# Designing an antibody against the delta subunit of DNA polymerase III

The target is the DNA polymerase III subunit delta from Rhodobacterales, shown here as a sequence that may be only one domain of the protein.

Target sequence: MKDILNQLQDLRRPRLLIRAARHGVDNYRRERDLPRHIKSGALPRSGASLFKLMEIEAMENARRLGGEAEYNLVAHVDVLIAILGEARILRASRHEAGQIT

The starting binder is an antibody Fv, with residues numbered sequentially along each chain: VH: QVQLVQSGAEVKKPGASVKLSCKASGFNFIKSDISWVRQAPGQGLEWMGEIIIEFGIINYAQKFQGRVTITADTSTSTAYMELSSLRSEDTAVYYCAREAPPAPTPPSYNDYDYFASWGQGTLVTVSS VL: DIQMTQSPSSLSASVGDKVTITCHASQGINKNLAWYQQKPGKAPKPLIYAASNLQSGVPSRFSGGGSGADYTLTISSLQPEDFATYYCQQLLSTPLTFGQGTKVEIK

Here is the predicted structure of the unmutated complex.
Amino acid sequence: MKDILNQLQDLRRPRLLIRAARHGVDNYRRERDLPRHIKSGALPRSGASLFKLMEIEAMENARRLGGEAEYNLVAHVDVLIAILGEARILRASRHEAGQIT
Amino acid sequence: QVQLVQSGAEVKKPGASVKLSCKASGFNFIKSDISWVRQAPGQGLEWMGEIIIEFGIINYAQKFQGRVTITADTSTSTAYMELSSLRSEDTAVYYCAREAPPAPTPPSYNDYDYFASWGQGTLVTVSS
Amino acid sequence: DIQMTQSPSSLSASVGDKVTITCHASQGINKNLAWYQQKPGKAPKPLIYAASNLQSGVPSRFSGGGSGADYTLTISSLQPEDFATYYCQQLLSTPLTFGQGTKVEIK
């Protein structure tokens, strides 16, 4: 079973998309922004939300690669921002838990 | 003062692996992107890959996909590059380089992209 | 992948000459282009970023220009210390490819 942060390492996207998402991540707010992507009553923990967000992002990226009319650049950047935001939260929680020494 | 200090020269046999280090100081390591670039004797510069350190996002040149592993350790401000299944064609000087920090401005800004700081280079010699 | 082709591959010039090196990208790169100088045994040194912006500490005889897919590096009056190899690099998309280099030799 591949760890979700390790799956993120394999992300292959145009440099401009990643840079746009990085610019937006400092203004990411889980409670405001995550519900646009994940339609559930309670917000999942960051690990679970990352799995779902990466599925959504992969679908949008496939539309980009296929040249599909449904492809939406703004929506693609928006889900990438959420991915980076949740990854930051997850890394922070694992760093604290992993500090044994 | 911005510095990238690389590990020392290596001599390897074909089929082996090498792991090089690049220790950073004088800038915000976590907010930085580090690239690895190599240069075979008498040849030009060849980009191998980069790491976007804060998020652990890594891009490899297709030529090296499957043989190269780029990592970073934020606790020591050190980037690493490991190249496996070495061949004589991998004999080169290997550089790490820091990309300029991302602009704090809107996404349309691209004026700051360049390799602002370079390590001194590490010679890797692959011979039987 | 975006291929970067430099011209010429090498040149010889006298001190005081104007030198122009060109860099052609296989597609438009919207000025996402840098120039580097490399002397033997040394790491590359940045000269120009974003096609035309001179890096701090670089002499004003160096200038960059171009747009779209075609870019130039100009040295207005070549000096003895400008003997080096020059590289362009596109930074629009990965792989962040370099040109093959232009070796400038002083007569």
């Amino acid at each position: 079973m591949k760890d979700i942060l390790n799956q993120l390492q394999d992300l292959r996207r145009p440099r401009l998309l990643i840079r746009a998402a990085r610019h937006g991540v400092d203004n990411y707010r889980r409670e405001r922004d995550l519900p646009r992507h994940i339609k559930s009553g309670a917000l999942p923990r960051s690990g679970a939300s990352l799995f779902k967000l990466m599925e959504i992002e992969a679908m949008e990226n496939a539309r980009r690669l296929g040249g599909e009319a449904e492809y939406n650049l703004v929506a693609h950047v928006d889900v990438l921002i959420a991915i980076l935001g949740e990854a930051r939260i997850l890394r922070a929680s694992r760093h604290e838990a992993g500090q044994i020494t | 003062q911005v510095q990238l200090v690389q590990s020392g020269a290596e001599v390897k046999k074909p089929g082996a692996s090498v792991k090089l280090s690049c220790k950073a100081s004088g800038f915000n390591f976590i907010k930085s992107d580090i690239s690895w670039v190599r240069q075979a004797p008498g040849q030009g510069l060849e980009w191998m890959g980069e790491i976007i350190i804060e998020f652990g996002i890594i891009n490899y040149a297709q030529k090296f996909q499957g043989r190269v592993t780029i990592t970073a350790d934020t606790s020591t401000s050190t980037a690493y590059m490991e190249l496996s299944s070495l061949r004589s064609e991998d004999t080169a000087v290997y550089y790490c380089a820091r990309e300029a920090p991302p602009a704090p401005t809107p996404p349309s800004y691209n004026d700051y992209d360049y390799f602002a700081s370079w390590g001194q280079g590490t010679l890797v010699t692959v011979s039987s | 992948d975006i291929q970067m082709t430099q011209s010429p591959s090498s040149l010889s010039a006298s001190v005081g000459d104007k030198v122009t090196i060109t860099c052609h990208a296989s597609q438009g790169i919207n000025k996402n282009l840098a120039w580097y100088q490399q002397k033997p045994g040394k790491a590359p040194k940045p000269l120009i970023y974003a096609a035309s912006n001179l890096q701090s500490g670089v002499p004003s005889r160096f200038s960059g220009g171009g747009s779209g897919a075609d870019y130039t590096l100009t040295i207005s009056s070549l000096q003895p210390e400008d003997f080096a190899t020059y590289y362009c690099q596109q930074l629009l998309s990965t792989p962040l490819t370099f040109g093959q280099g232009t070796k400038v030799e002083i007569k």

Every structure and every binding outcome in this talk was computed from modelled complexes of the two partners; none was measured.

## Heavy I to S at position 58, heavy P to R at position 107

The first step made two changes to the heavy chain: I to S at position 58, in CDR-H2, and P to R at position 107, in CDR-H3. Within the binder, this pair of changes was predicted to decrease its affinity for the target by a large margin, so the starting design remained the best design so far. Before the changes, heavy I58 lay against the target's Q9 and its backbone hydrogen-bonded to the target's R12, while heavy P107 rested on the target's H23. The variant could not be placed with confidence, so its new contacts are unknown. One plausible reason for the loss is charge: R107 brought a positive side chain to a surface already rich in arginine.

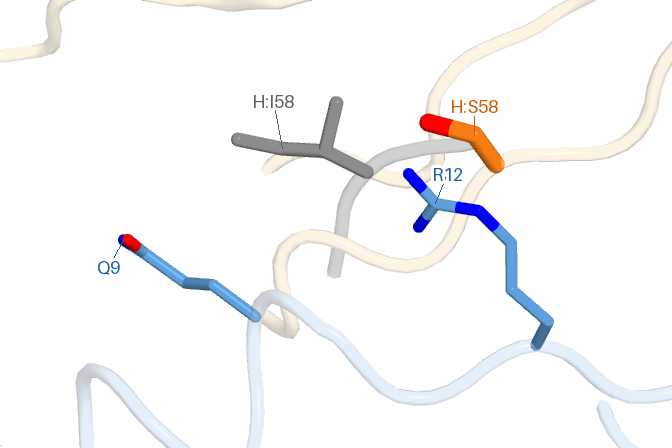
Heavy I to S at position 58, with the old side chain in gray, the new one in orange, and the target's Q9 and R12 in blue. Only one of the repeated predictions is pictured each time, with dashes for its possible hydrogen bonds; only those that persist from model to model count as bonds in the text.

## Heavy E to W at position 54, heavy I to Y at position 57

Next came two changes in CDR-H2 of the heavy chain, E to W at position 54 and I to Y at position 57. In terms of binding, the pair was predicted to be far behind the best design so far, which stayed as it was. Heavy E54 had formed a salt bridge with the target's R88, and heavy I57 had only grazed the target's L8, L11 and L84. Again the model gave no trustworthy placement for the new side chains. Tryptophan carries no charge, so it could not have replaced the salt bridge to R88, and that probably contributed. How much the tyrosine mattered cannot be separated out.

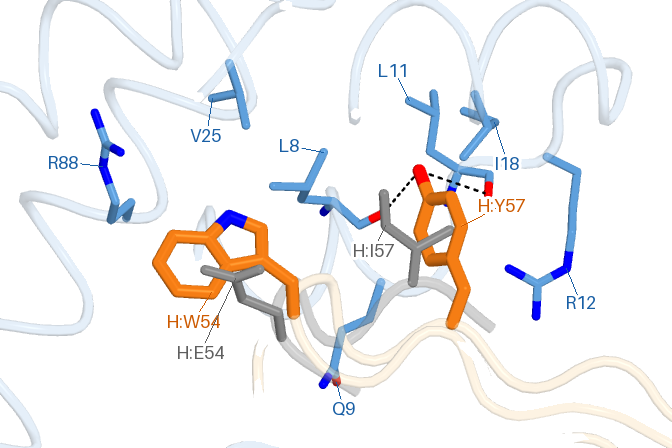
Heavy I to Y at position 57 and heavy E to W at position 54, near the target's L8, Q9, L11, R12, I18, V25 and R88.

## Heavy I to K at position 57, heavy Y to E at position 109

This step returned to position 57 of the heavy chain, now with I to K, and added Y to E at position 109 in CDR-H3. If both changes were introduced, the predicted verdict for binding was severe impairment, and the best design so far was kept. Heavy I57 sat lightly beside three greasy target residues, L8, L11 and L84, and heavy Y109 only brushed the target's R19. The variant's pose was too uncertain to read. Lysine is a poor match for that spot on two counts, being charged beside leucines and positive near arginines, so it is the likelier source of trouble, though the pair was never split.

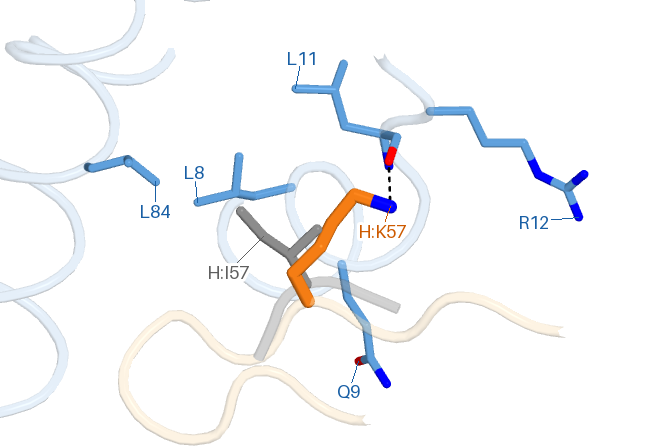
Heavy I to K at position 57, with the target's L8, Q9, L11, R12 and L84.

## Heavy I to D at position 52, heavy E to F at position 99

Here the heavy chain changed from I to D at position 52, in CDR-H2, and from E to F at position 99, in CDR-H3. Within the binder, these changes were predicted to decrease its affinity for the target greatly, and they were not carried forward. Heavy I52 had lain against the target's R22, and heavy E99 had held a salt bridge with the target's R15. No reliable pose came back, so we cannot say whether D52 found R22. What phenylalanine certainly could not do was keep the charge pairing with R15, which may account for part of the loss.

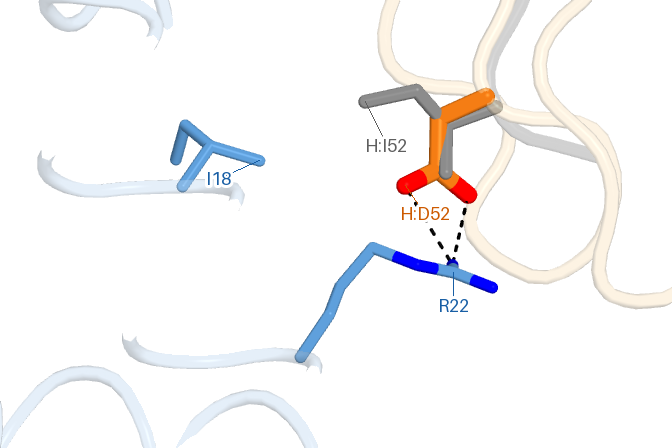
Heavy I to D at position 52, beside the target's I18 and R22.

## Heavy I to T at position 58, heavy A to P at position 100

Position 58 of the heavy chain came up again, this time I to T, together with A to P at position 100 in CDR-H3. In terms of binding, the pair was predicted to be a large improvement over the best design so far, and it took over that role. Heavy T58 kept the backbone hydrogen bond to the target's R12 and added a second hydrogen bond to the same residue, while giving up the old packing on Q9. Position 100 had no steady contact with the target before or after, but heavy P102, close by in the loop, now rested on the target's R22. A small polar side chain probably suits R12 better than a greasy one, though P100 may have helped by way of the loop.

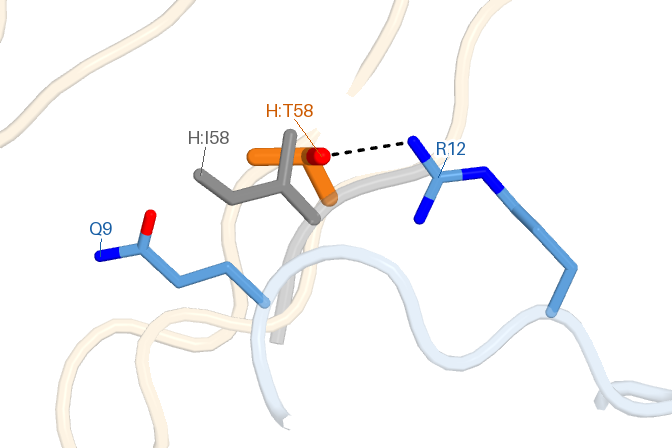
Heavy I to T at position 58, with the target's Q9 and R12.

## Heavy F to G at position 55, light L to W at position 91

This step changed both chains: F to G at position 55 in the heavy chain's CDR-H2, and L to W at position 91 in the light chain's CDR-L3. If the two were introduced, binding was predicted to be badly impaired, and the best design so far stood. Heavy F55 had packed on the target's L84, and light L91 had hydrogen-bonded through its backbone to the target's R15. The variant's own contacts could not be modelled with confidence. Glycine has no side chain to cover L84, a likely cost, but the tryptophan may share the blame.

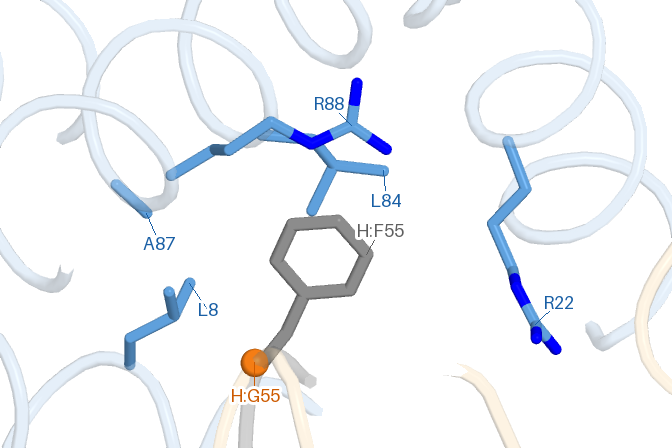
Heavy F to G at position 55, the variant laid onto the earlier design's pose, with the target's L8, R22, L84, A87 and R88.

## Heavy D to E at position 111, light S to G at position 93

The next changes were D to E at position 111 in CDR-H3 of the heavy chain and S to G at position 93 in CDR-L3 of the light chain. Within the binder, they were predicted to leave its affinity for the target about the same, so the best design so far was retained. That is surprising from the contacts. Heavy D111 had hydrogen-bonded to the target's H23 and, through its backbone, to the target's R19, whereas E111 held nothing steadily. Light position 93 skimmed the target's R15 in both versions. The contacts do not explain why so little changed.

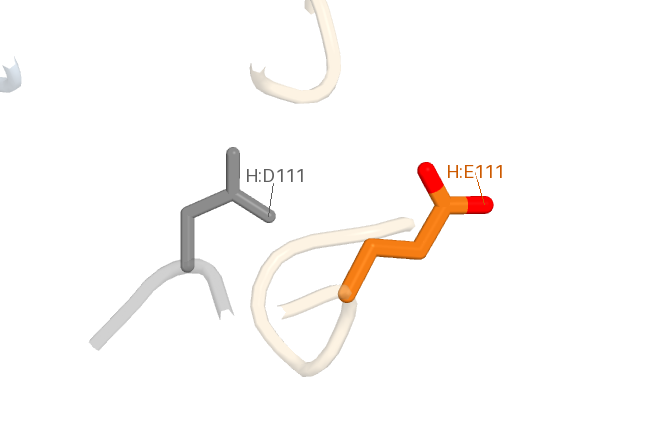
Heavy D to E at position 111, the old binder laid onto the new pose, with no target residue close enough to be drawn.

## Heavy P to G at position 102, light L to Y at position 92

Here P became G at position 102 in CDR-H3 of the heavy chain, and L became Y at position 92 in CDR-L3 of the light chain. In terms of binding, the pair was predicted to be a step backward from the best design so far, and it was dropped. Heavy P102 had lain against the target's R22, and G102 made no steady contact at all. The light-chain residue touched the target's R15 only lightly, before and after. The missing proline side chain is therefore the more visible loss, though the pair leaves the question open.

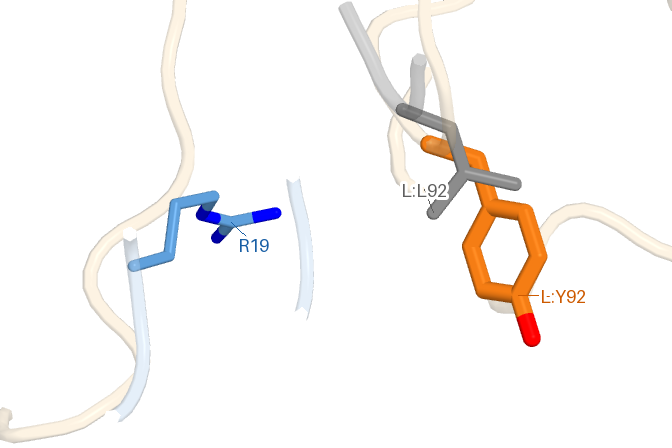
Light L to Y at position 92, with the target's R19.

## Heavy D to E at position 33, heavy P to G at position 102

The same P to G at position 102 of the heavy chain returned, now paired with D to E at position 33 in CDR-H1. If these were introduced, the predicted verdict for binding was impairment, and the best design so far did not move. Heavy D33 had a salt bridge with the target's R22. E33 kept it, added one to the target's R19, and packed on R22 as well. G102 again lost its hold on R22. Since the acid at 33 kept its charge pairing, the lost proline contact looks the likelier cause, without being proven.

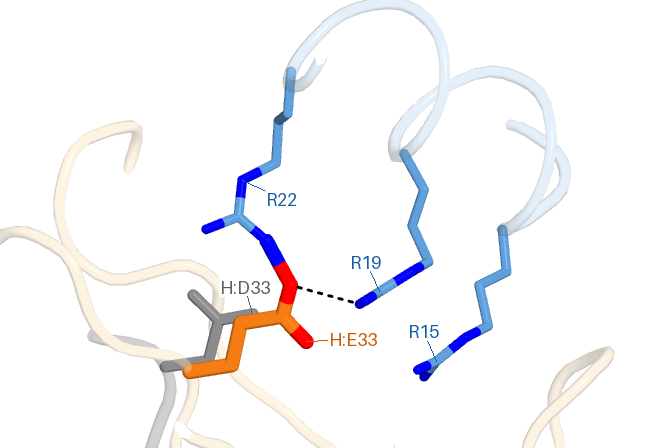
Heavy D to E at position 33, with the target's R15, R19 and R22.

## Heavy P to Y at position 102, light L to D at position 91

Position 102 of the heavy chain now went from P to Y, alongside L to D at position 91 of the light chain. Within the binder, this pair was predicted to decrease its affinity for the target strongly, and the best design so far was kept. On paper Y102 did more than proline, spreading over the target's L16, R19, A20 and H23, though no longer R22. Light D91 kept its backbone hydrogen bond to the target's R15. Elsewhere, heavy T58 lost its backbone hydrogen bond to the target's R12. That loss is a clue, but the contacts do not really account for so large a drop.

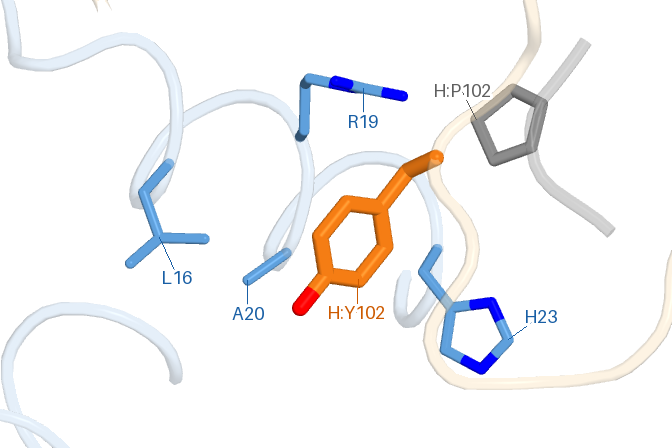
Heavy P to Y at position 102, the old binder laid onto the new pose, with the target's L16, R19, A20 and H23.

## Heavy I to Y at position 57, heavy D to Q at position 113

This step brought back I to Y at position 57 of the heavy chain and joined it to D to Q at position 113 in CDR-H3. In terms of binding, it was predicted to fall far short of the best design so far, which remained in place. Heavy Y57 looked busy: its side chain hydrogen-bonded to the backbone of the target's L11 and R13, and it packed on L11 and I18, where I57 had packed on L8. Heavy D113, however, had held salt bridges with the target's R15 and R19. Q113 managed only a hydrogen bond to R15 and packing on R19. Trading a negative charge for a neutral side chain between two arginines is the likeliest cost.

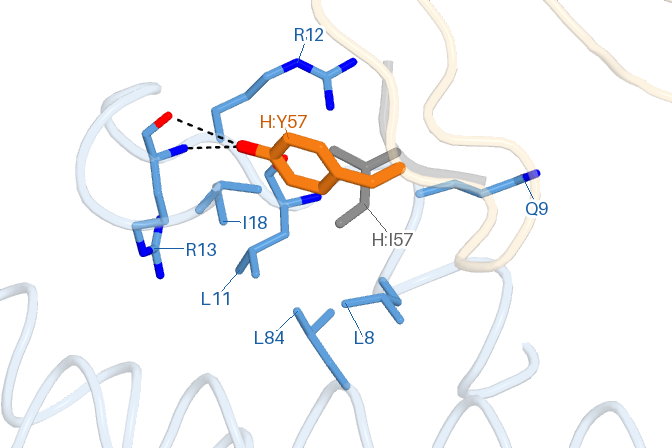
Heavy I to Y at position 57, with the target's L8, Q9, L11, R12, R13, I18 and L84.

## Heavy Y to G at position 109, heavy Y to E at position 112

Two tyrosines in CDR-H3 of the heavy chain changed here, Y to G at position 109 and Y to E at position 112. If both were introduced, the predicted verdict for binding was improvement, and the result became the best design so far. Direct contacts say little about why. Position 109 touched nothing steadily in either version, and Y112 had only brushed the target's R19, a touch E112 did not keep. A negative charge facing an arginine-rich surface may help even without a fixed partner, but that is a tentative reading.

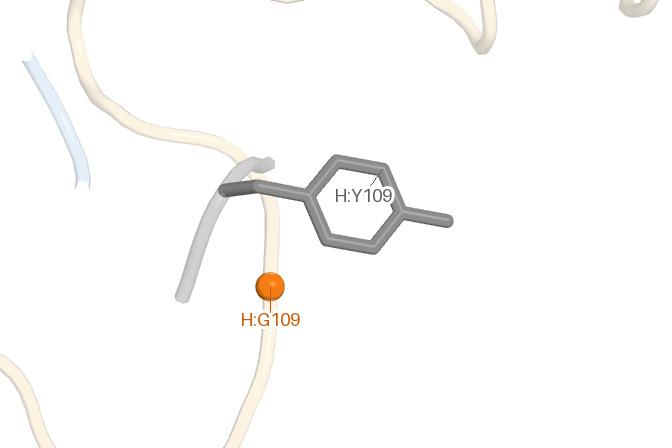
Heavy Y to G at position 109, the old binder laid onto the new pose, with no target residue close enough to be drawn.

## Heavy E to I at position 99, light L to Y at position 91

Next were E to I at position 99 of the heavy chain and L to Y at position 91 of the light chain. Within the binder, the two changes were predicted to decrease its affinity for the target by a wide margin, and they were set aside. Both positions had served the target's R15, heavy E99 by a salt bridge and light L91 by a backbone hydrogen bond. Afterwards each merely grazed it. New contacts, from heavy E112 to the target's H23 and from light T94 to R15, did not make up the difference. Isoleucine cannot pair with a positive charge, which probably hurt.

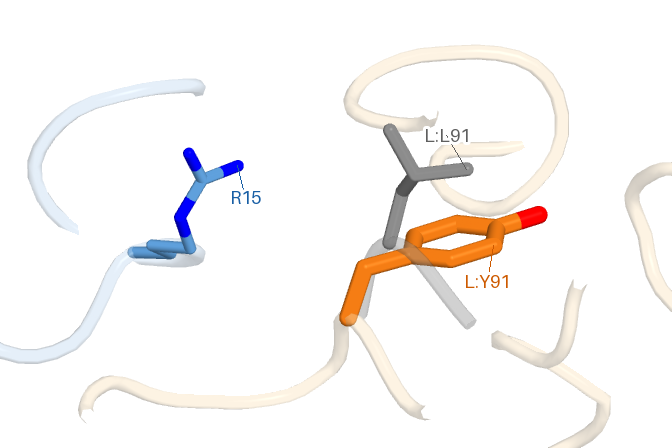
Light L to Y at position 91, with the target's R15.

## Heavy F to Y at position 55, light T to I at position 94

This step paired F to Y at position 55 of the heavy chain with T to I at position 94 of the light chain. In terms of binding, it was predicted to be an improvement over the best design so far, and it was carried forward as the new one. Heavy F55 had packed on the target's L84 alone, whereas Y55 covered L8, L84 and A87. Light I94 gained no more than a passing touch on the target's R15. An aromatic ring spread across more of the greasy patch is a reasonable explanation, with a small share possible for I94.

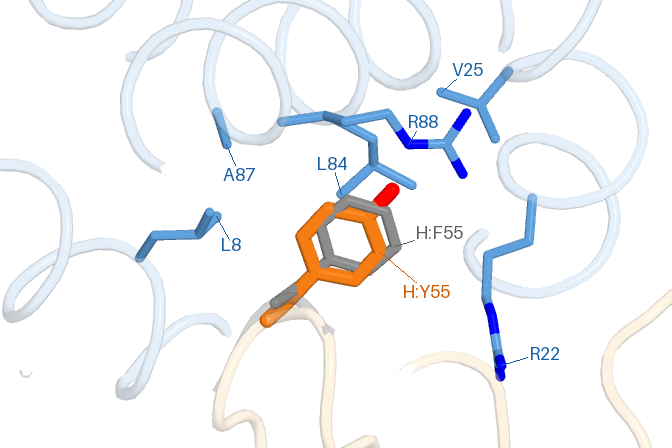
Heavy F to Y at position 55, with the target's L8, R22, V25, L84, A87 and R88.

## Heavy Y to F at position 55, heavy E to D at position 99

Position 55 of the heavy chain now went back from Y to F, together with E to D at position 99. If these were introduced, the predicted verdict for binding was impairment, so the best design so far kept its Y55 and E99. F55 shrank back to the target's L84, losing L8 and A87. D99 kept the salt bridge with the target's R15 but lost the one with R19, while heavy D111 gained packing on R19. Either the reduced greasy coverage or the shorter acid could be responsible.

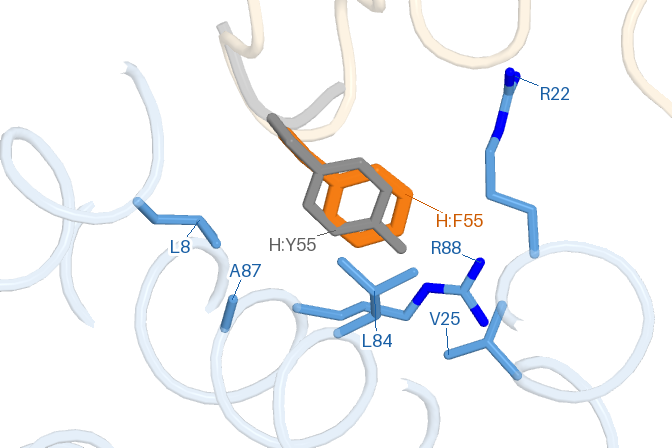
Heavy Y to F at position 55, with the target's L8, R22, V25, L84, A87 and R88.

## Heavy G to T at position 56, light L to Q at position 96

Here G became T at position 56 in the heavy chain's CDR-H2, and L became Q at position 96 in the light chain's CDR-L3. Within the binder, the pair was predicted to decrease its affinity for the target, and it was not kept. T56 did gain contacts, packing on the target's Q9 and hydrogen-bonding to R91. But heavy Y55 let go of L8 and A87, picking up a hydrogen bond to R88 instead, heavy P106 came off H23, and light Q96 only skimmed R15, where L96 had packed. The lost greasy contacts probably outweighed the new polar ones.

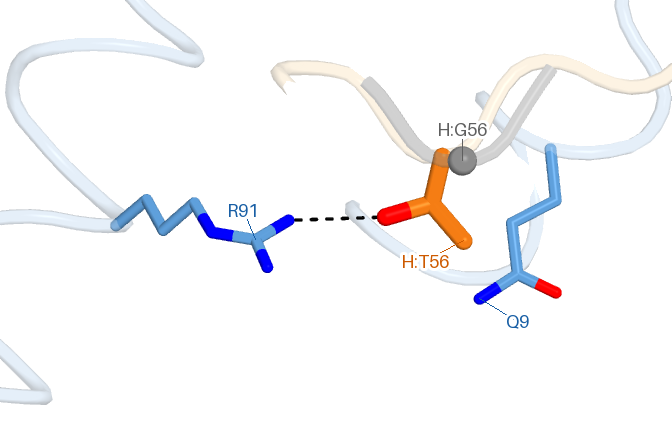
Heavy G to T at position 56, with the target's Q9 and R91.

## Heavy K to R at position 31, heavy E to D at position 99

E to D at position 99 of the heavy chain came back, this time with K to R at position 31 in CDR-H1. In terms of binding, the pair was predicted to be neither a gain nor a loss relative to the best design so far, which was left unchanged. Heavy K31 had been an awkward neighbour, a positive charge close to the target's R88. R31 had the same fault, though it also packed on R88. D99 again kept R15 and lost R19. Heavy T58 lost its side-chain bond to R12 and P106 its packing on H23, while Y55 gained a hydrogen bond to the backbone of L84. These gains and losses may simply have balanced.

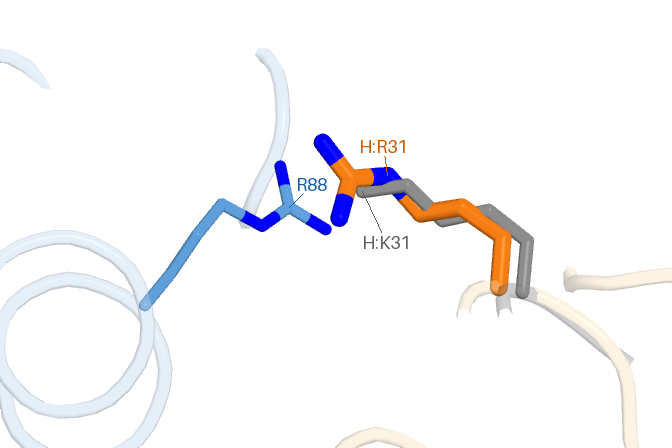
Heavy K to R at position 31, with the target's R88.

## Heavy T to A at position 58, heavy A to P at position 103

This step changed T to A at position 58 of the heavy chain and A to P at position 103 in CDR-H3. If both were introduced, binding was predicted to be impaired, and the best design so far held its place. A58 kept the backbone hydrogen bond to the target's R12 but lost the second one, since alanine has no polar group to offer. P103 kept its backbone hydrogen bond to the target's H23 and packed on it too, and heavy I57 gained packing on L11. The missing bond to R12 is the clearest loss, though P103 could have had hidden costs.

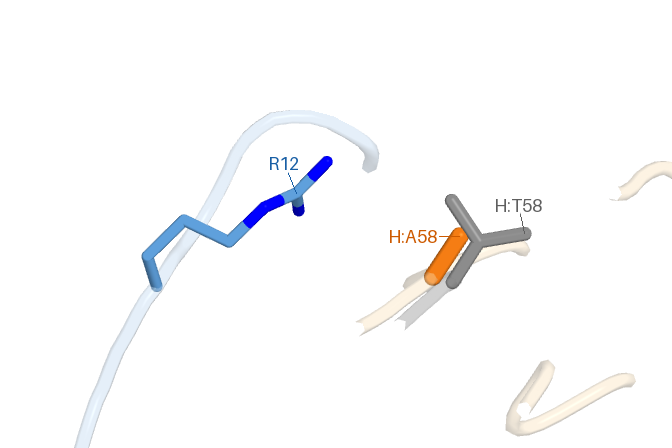
Heavy T to A at position 58, with the target's R12.

## The final design

The overall best was the design that paired heavy Y55 with light I94. It also carried heavy T58, P100, G109 and E112, and it was predicted to bind far better than the starting design: VH: QVQLVQSGAEVKKPGASVKLSCKASGFNFIKSDISWVRQAPGQGLEWMGEIIIEYGITNYAQKFQGRVTITADTSTSTAYMELSSLRSEDTAVYYCAREPPPAPTPPSGNDEDYFASWGQGTLVTVSS VL: DIQMTQSPSSLSASVGDKVTITCHASQGINKNLAWYQQKPGKAPKPLIYAASNLQSGVPSRFSGGGSGADYTLTISSLQPEDFATYYCQQLLSIPLTFGQGTKVEIK

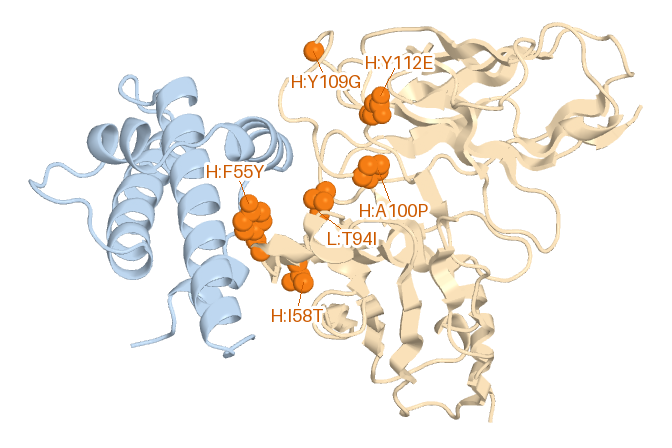
The whole final complex, with the target in pale blue, the binder in pale orange, and the side chains that differ from the start as orange spheres.

## What this target wants from a binder

The target offers a strongly positive surface, with R15, R19, R22 and R88 at its heart and a small greasy patch of L8, L84 and A87 beside them. The predictions favor meeting the arginines with acids from the heavy chain: D33 for R22, E50 for R15, E54 for R88, E99 and D113 for R15 and R19, and D111 for R19. Every step that replaced the acid at 54, 99 or 113 with an uncharged residue was predicted to be far worse, though each had a partner change. Swapping one acid for the other looked gentler. E to D at 99 came out once worse and once level, and D to E at 111 came out level.

At heavy position 55 the predictions favor a broad aromatic side chain, tyrosine ahead of phenylalanine, with glycine to be avoided. At 58 they favor threonine, which can bond to R12 by both backbone and side chain. Serine and alanine did worse there, but in company that clouds the comparison, above all the serine, which arrived with a new arginine.

Heavy P102 seems worth keeping, since glycine twice and tyrosine once came out worse, always in pairs. Heavy I57 is similar: neither lysine nor tyrosine helped. In the light chain, L91 and L96 both serve R15, and no replacement tried at either position was part of a gain.

What to avoid is extra positive charge facing the arginines, and contact-counting as a guide to binding. Tyrosine at 57 and at 102 both made more contacts in the models, and both belonged to pairs predicted to be far worse.